# Side-chain replacements in a minibinder for a Microbulbifer spore coat domain

An isoleucine, a branched and oily residue on a β-strand, sits at the heart of this site on the Spore Coat Protein U domain protein from Microbulbifer. All structures and outcomes here are computed, not measured, and each design is judged at its modelled interface.

Target sequence: MHKNVVRSLVSAVAAGILFSTSAATMAAQDSASSDITLSFTPTIEIAAVGDVSITDPALGSDAVASEDFCIGGFGFPTFSITFESDDDNNDPAFTLTDGAGLEVPYSVGFDNSTSGTFTAVNAGQAVTGQTRNAASCSGSDNARFQITVANGDWQTSDVLNGTDYTDTLLITVASE

Starting minibinder, 63 residues: GERRRYREDDLEIEFEVEEVKGKPRYIVTVRDRGRIMARPFVKRASAEARIEATFAASRRRRQ

Predicted complex (target, then binder):
Amino acid sequence: MHKNVVRSLVSAVAAGILFSTSAATMAAQDSASSDITLSFTPTIEIAAVGDVSITDPALGSDAVASEDFCIGGFGFPTFSITFESDDDNNDPAFTLTDGAGLEVPYSVGFDNSTSGTFTAVNAGQAVTGQTRNAASCSGSDNARFQITVANGDWQTSDVLNGTDYTDTLLITVASE
Amino acid sequence: GERRRYREDDLEIEFEVEEVKGKPRYIVTVRDRGRIMARPFVKRASAEARIEATFAASRRRRQ
Repeated sequence: MHKNVVRSLVSAVAAGILFSTSAATMAAQDSASSDITLSFTPTIEIAAVGDVSITDPALGSDAVASEDFCIGGFGFPTFSITFESDDDNNDPAFTLTDGAGLEVPYSVGFDNSTSGTFTAVNAGQAVTGQTRNAASCSGSDNARFQITVANGDWQTSDVLNGTDYTDTLLITVASE
Repeated sequence: GERRRYREDDLEIEFEVEEVKGKPRYIVTVRDRGRIMARPFVKRASAEARIEATFAASRRRRQ
């Protein structure tokens, strides 16, 4: 029972010195913060929508043509696109007319690229969940639509006796 | 091209004329309560009628 005094004094002195030296050195500090925000006003653009002409389709075949155009925008994750006939209200259905009561049905396909696959659309029904391909329409076209008049629909006696068949197609793009 | 801007409350409408393959297109862009949409028209009168109808509908919602 005879070693405890020297060991106790050395341990107490060493511990006291270490605690005394670490407590004395903290400096005062001051801080401020600034909130930084980047915001977008949602913007959508449709451009370069031209006329579609189907000239001299081959007998025995569907009459088909397409139009490339541009959809641009930012400030939203996806867009929708809607196609409908502009016959001044009441019937958005896809029909061509001779202006004298004869109507020829057509169909519309949409492609959210210029080289992909057309998705059939229903008149007045939005095609949703479309990924934006450009922020603006200052460059190349990035979308297209296709008009199809089925073989059996344009090669009837009444249609082949007639002249030009026309419609005005309305196209609406909207942010989601 | 020609460009016009209209604003009433939270409704903003832009009218723009674009030439496409030698023919005019009349683009109406509507921003309303955080949603934005755009439509090209072949006829100026149709685009102007759309603008008027859009403001009329907005006013009915606020009454």

Each variant makes one replacement in the incumbent, the best design so far.

## R39E

Q: Binder Arg39, on strand 4, forms a salt bridge with target Glu84 and a hydrogen bond with Thr172. What does reversing its charge do?

A: Predicted binding is stronger, and R39E is carried forward. Glu39 only grazes target Ile46, Leu170, Ile171 and Thr172, so the contacts do not explain the gain.

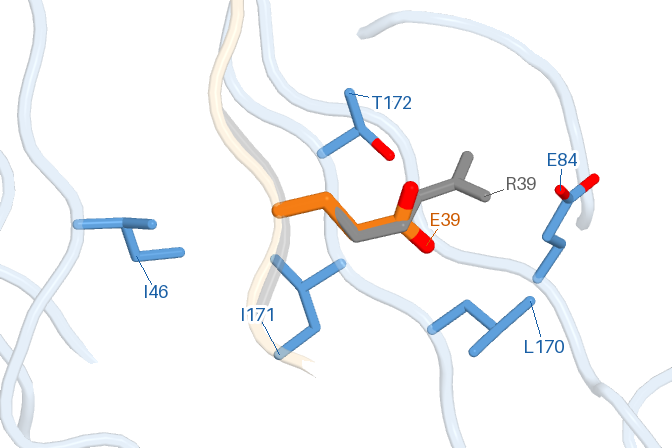
R39E, with the old side chain gray, the new one orange, and target Ile46, Glu84, Leu170, Ile171 and Thr172 blue. In every panel, a dashed line is a polar contact in that particular model; the text goes by what most predictions agree on, which may be fewer bonds.

## P40N

Q: Binder Pro40, on strand 4, rests against target Ile46 and Val49. How does asparagine compare?

A: It is computed to be favorable and joins the incumbent. Asn40 keeps those contacts and adds a backbone hydrogen bond with target Ile171, probably because it has the backbone NH that proline lacks. Binder Ile27 now meets target Ile46, and binder Val42 and Lys43 reach target Thr168, although binder Met37 leaves target Thr172.

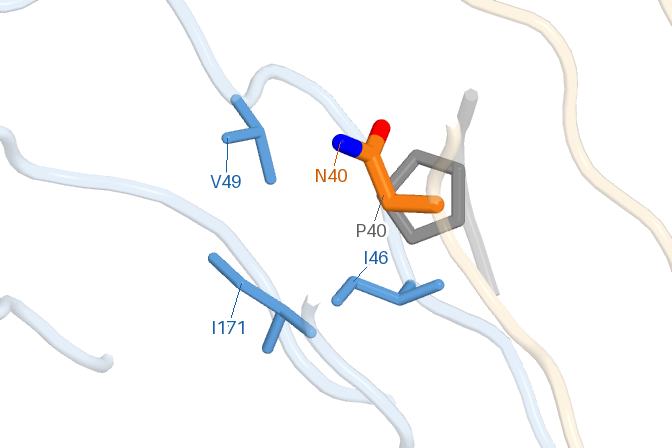
P40N with target Ile46, Val49 and Ile171.

## I36L

Q: Binder Ile36, on strand 4, nestles against target Pro42, Thr43 and Ile44, while its backbone hydrogen-bonds with Ser175. What happens with its isomer, leucine?

A: Predicted binding is far weaker, so Ile36 stays. No reliable pose emerges. The two side chains are similarly hydrophobic, which suggests that shape matters here.

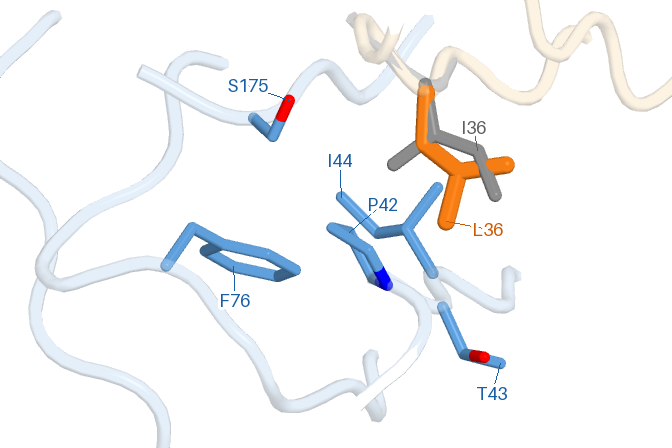
I36L overlaid on the incumbent's pose, with target Pro42, Thr43, Ile44 and Ser175.

## R25L

Q: On strand 3, binder Arg25 pairs with target Asp51 and hydrogen-bonds to the Val49 backbone. How does leucine fare?

A: It is predicted to be very harmful and is dropped. The binder's placement becomes uncertain, plausibly because leucine can supply neither polar interaction.

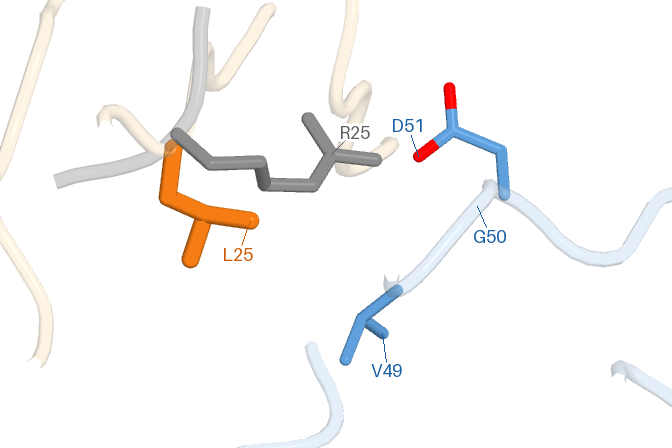
R25L with target Val49, Gly50 and Asp51.

## N40Q

Q: Binder Asn40 lies against target Ile46 and Val49 and pairs backbones with Ile171. What does glutamine, one carbon longer, do?

A: The change is computed to be highly unfavorable, and Asn40 remains. The binder shifts, leaving Gln40 just brushing target Ile46. Binder Arg31, Lys43 and Ser46 lose contacts with target Thr41, Thr168 and Asp86, respectively. The longer amide may not fit.

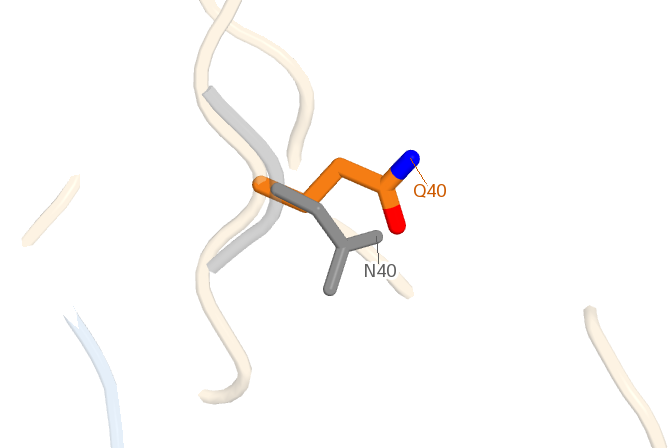
N40Q, with the earlier binder overlaid on the variant's pose.

## E18W

Q: Binder Glu18, on strand 2, touches target Ala47 and hydrogen-bonds to the Ala48 backbone. What follows from tryptophan here?

A: Predicted binding is much weaker, and the incumbent stands. The model finds no dependable arrangement, perhaps because a bulky ring replaces a hydrogen-bond acceptor.

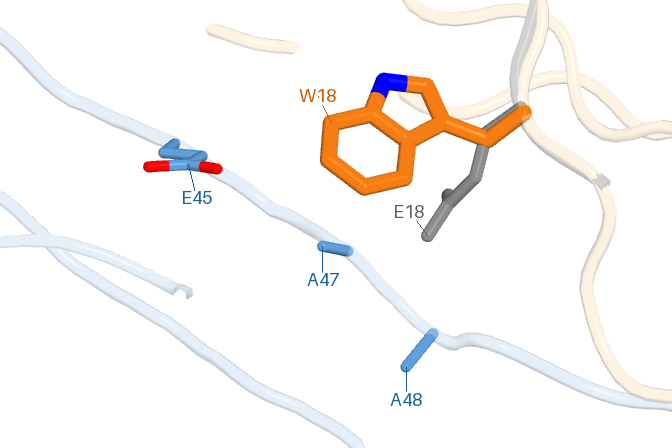
E18W overlaid on the incumbent's pose, with target Glu45, Ala47 and Ala48.

## R35N

Q: In the incumbent, binder Arg35 on strand 4 only skims target Ser80, Ala174 and Ser175. What is the effect of asparagine?

A: It is predicted to be very harmful, so Arg35 stays. Asn35 makes no consistent target contact, binder Ile27 loses its packing with target Ile46, and binder Arg31 loses its hold on target Thr41 and Pro42. Arginine may support these contacts indirectly.

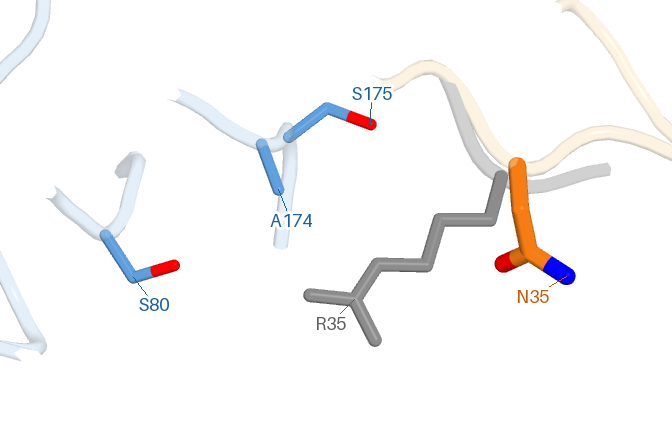
R35N with target Ser80, Ala174 and Ser175.

## R31K

Q: Binder Arg31, on strand 3, leans on target Thr41 and hydrogen-bonds to the Pro42 backbone. How does lysine compare?

A: Predicted binding is about the same, and the incumbent is retained. Lys31 only grazes target Thr41, suggesting that arginine's particular contacts contribute little.

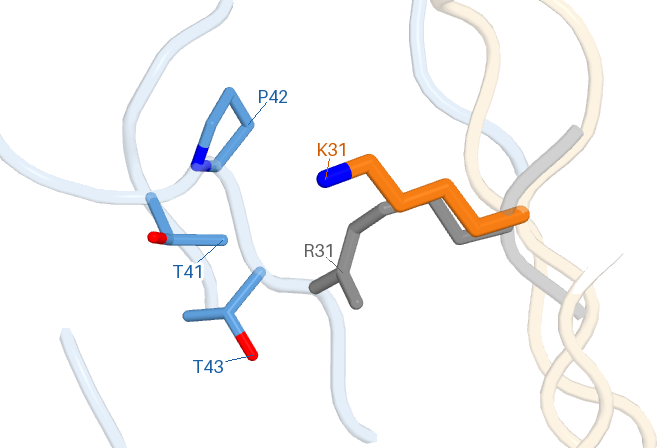
R31K with target Thr41, Pro42 and Thr43.

## N40Y

Q: Binder Asn40 presents a small amide to target Ile46 and Val49, beside its backbone bond with Ile171. What if it becomes tyrosine?

A: This is computed to be strongly unfavorable and is not kept. Tyr40 retains those contacts, reaches target Ala47 and hydrogen-bonds to the Val49 backbone, but binder Ile27 no longer rests on target Ile46. The ring may crowd its neighbors despite the added contacts.

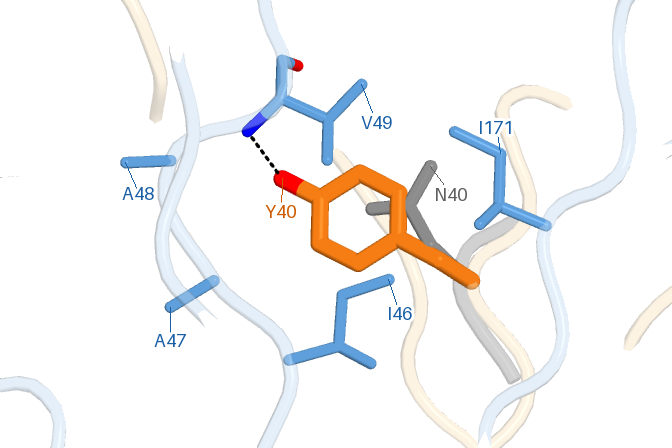
N40Y with target Ile46, Ala47, Val49 and Ile171.

## E18L

Q: Binder Glu18 meets target Ala47 and the backbone of Ala48. How does nonpolar leucine fare?

A: Predicted binding is far weaker, so Glu18 remains. The variant cannot be placed reliably. As with tryptophan, losing the hydrogen bond may be costly in this incumbent.

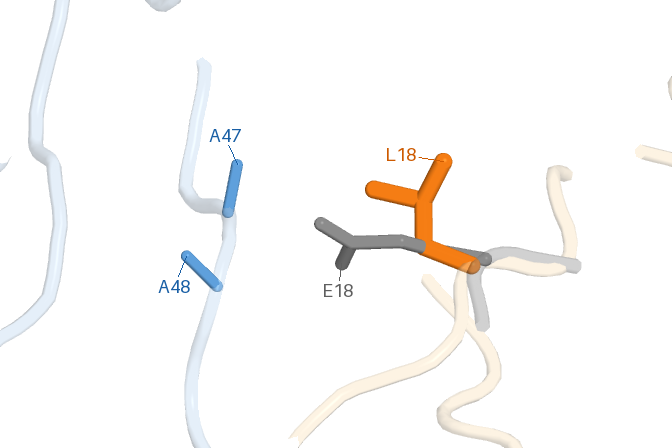
E18L overlaid on the incumbent's pose, with target Ala47 and Ala48.

## M37R

Q: Binder Met37, on strand 4, covers target Ala174. What does arginine do there?

A: It is predicted to be highly harmful and is discarded. No trustworthy pose results, possibly because a charged group suits this small nonpolar patch poorly.

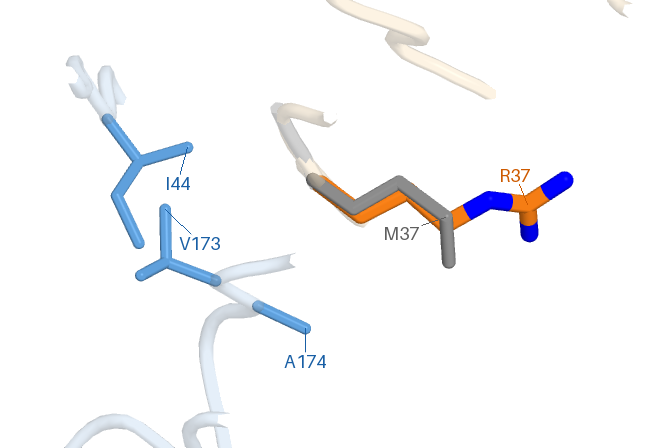
M37R overlaid on the incumbent's pose, with target Ile44, Val173 and Ala174.

## A38F

Q: Binder Ala38, on strand 4, shares a backbone hydrogen bond with target Val173. What happens with phenylalanine?

A: Predicted binding is much weaker, and Ala38 stays. The modelled complex is uncertain; a large ring probably lacks room where the strands pair.

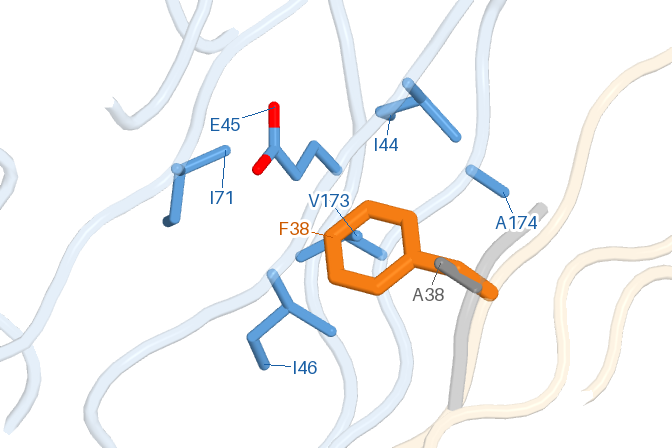
A38F overlaid on the incumbent's pose, with target Ile44, Ile46, Ile71 and Val173.

## I36E

Q: Binder Ile36 sits against target Pro42, Thr43 and Ile44. How does glutamate compare?

A: It is computed to be very unfavorable and is dropped. No clear binding mode appears. Like leucine, glutamate lacks isoleucine's branch near the backbone, and burying its charge probably adds a cost.

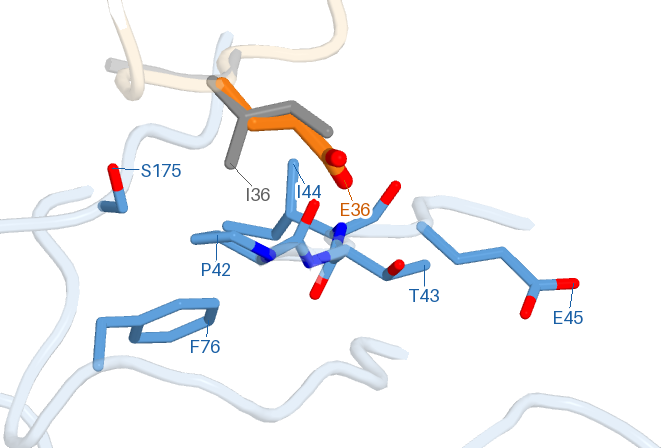
I36E overlaid on the incumbent's pose, with target Pro42, Thr43, Ile44 and Phe76.

## I27N

Q: Binder Ile27, on strand 3, presses against target Ile46. What is the effect of asparagine?

A: Predicted binding is far weaker, leaving the incumbent in place. Asn27 hardly reaches target Ile46, and binder Arg31 and Lys43 lose their packing with target Thr41 and Thr168. A hydrophobic contact here seems to help seat the binder.

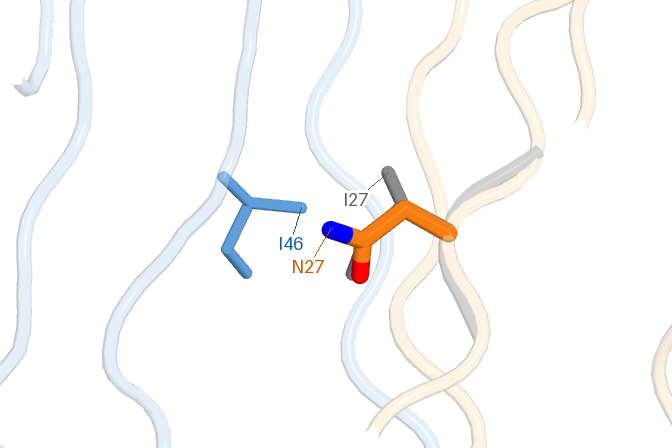
I27N with target Ile46.

## E39D

Q: In the incumbent, binder Glu39 lies along target Thr172 and hydrogen-bonds to it. What does the shorter aspartate do?

A: It is predicted to be very harmful and is not adopted. The pose becomes unreliable. Since the charge is unchanged, reduced reach or aspartate's low preference for strands may be responsible.

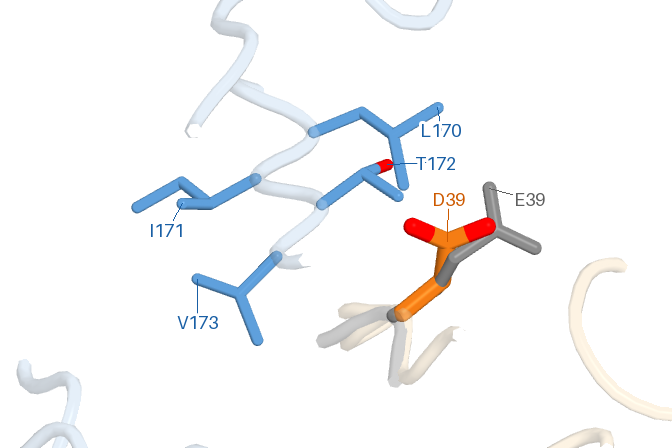
E39D overlaid on the incumbent's pose, with target Leu170, Ile171, Thr172 and Val173.

## E39M

Q: Binder Glu39 engages target Thr172 through both packing and a hydrogen bond. How does uncharged methionine fare?

A: It is predicted to be helpful, and this variant becomes the incumbent. Met39 lies across target Leu170 and Thr172, while binder Ala38 gains contact with target Ile44. A flexible nonpolar chain probably suits this surface better than arginine or either acid.

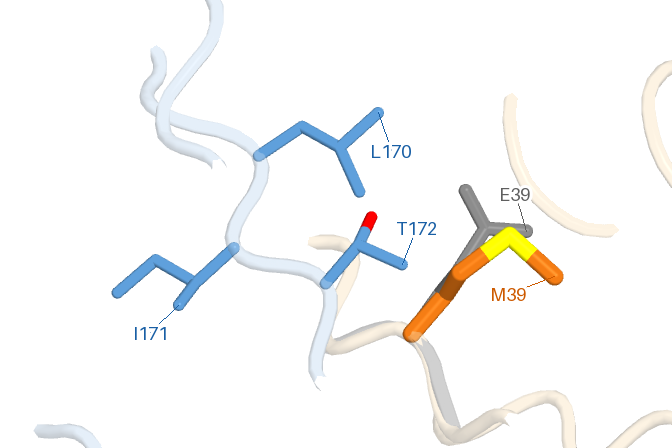
E39M with target Leu170, Ile171 and Thr172.

## E18L alongside Met39

Q: Binder Glu18 still touches target Ala47 and hydrogen-bonds to the Ala48 backbone. What does leucine do in the present incumbent?

A: This time it is predicted to be harmless, though it brings no clear gain and is not kept. Leu18 touches target Ala47 without making the hydrogen bond. Packing around binder Met39 may make that bond dispensable, so a replacement's effect can depend on the rest of the design.

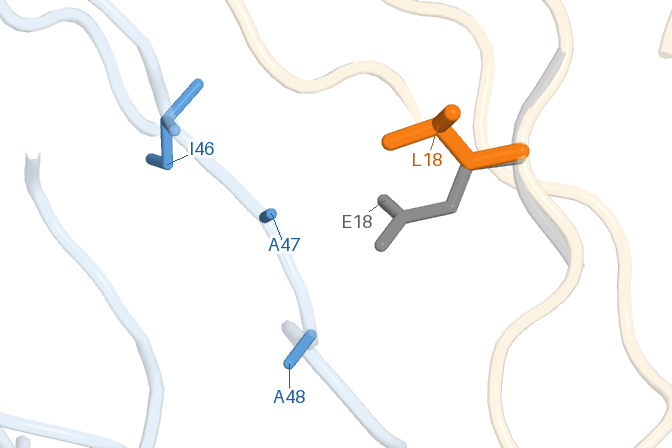
E18L with target Ile46, Ala47 and Ala48.

## V20Y

Q: Binder Val20, on strand 2, rests on target Ala48 and Val49. What happens with tyrosine?

A: The change is computed to be roughly neutral, and Val20 stays. Tyr20 extends the contact to target Gly50, but binder Lys21 loses its salt bridge with target Glu67. The effects may cancel.

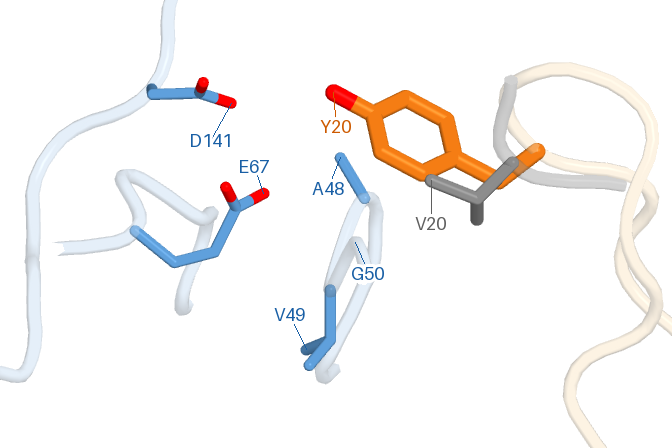
V20Y with target Ala48, Val49, Gly50 and Glu67.

## The resulting design

The best design is R39M+P40N relative to the start, and its predicted binding is far stronger, with a confidently modelled interface.

Final sequence: GERRRYREDDLEIEFEVEEVKGKPRYIVTVRDRGRIMAMNFVKRASAEARIEATFAASRRRRQ

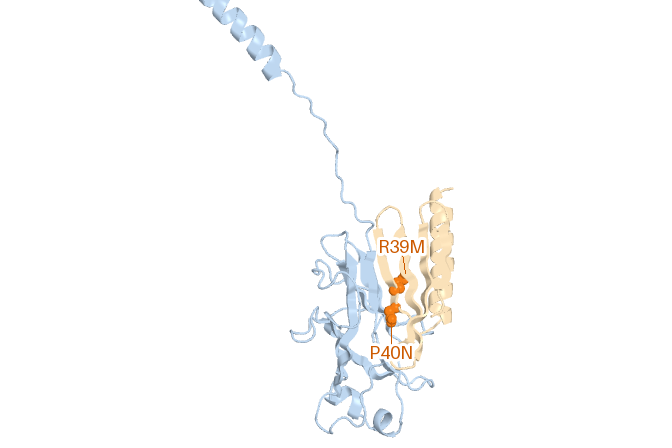
The final complex, with the target pale blue, the binder pale orange, and the side chains that differ from the start as orange spheres.

## What this target wants

The predictions favor a binder strand that pairs through positions 36, 38 and 40 with the backbones of target Ser175, Val173 and Ile171. Along it, they prefer isoleucine at 36, small alanine at 38 and compact asparagine at 40, with methionines at 37 and 39 covering target Leu170, Thr172 and Ala174.

Around that strand, they favor hydrophobic binder Ile27 near target Ile46, binder Arg25 opposite target Asp51, and binder Arg35 despite its light contact. Binder Glu18 is the safer choice, although leucine is tolerated alongside Met39. Lysine at 31 and tyrosine at 20 make little predicted difference.

The predictions argue against bulk at 38, longer side chains at 40, charge at 36 or 37, aspartate at 39, and even the seemingly mild exchange of isoleucine for leucine at 36.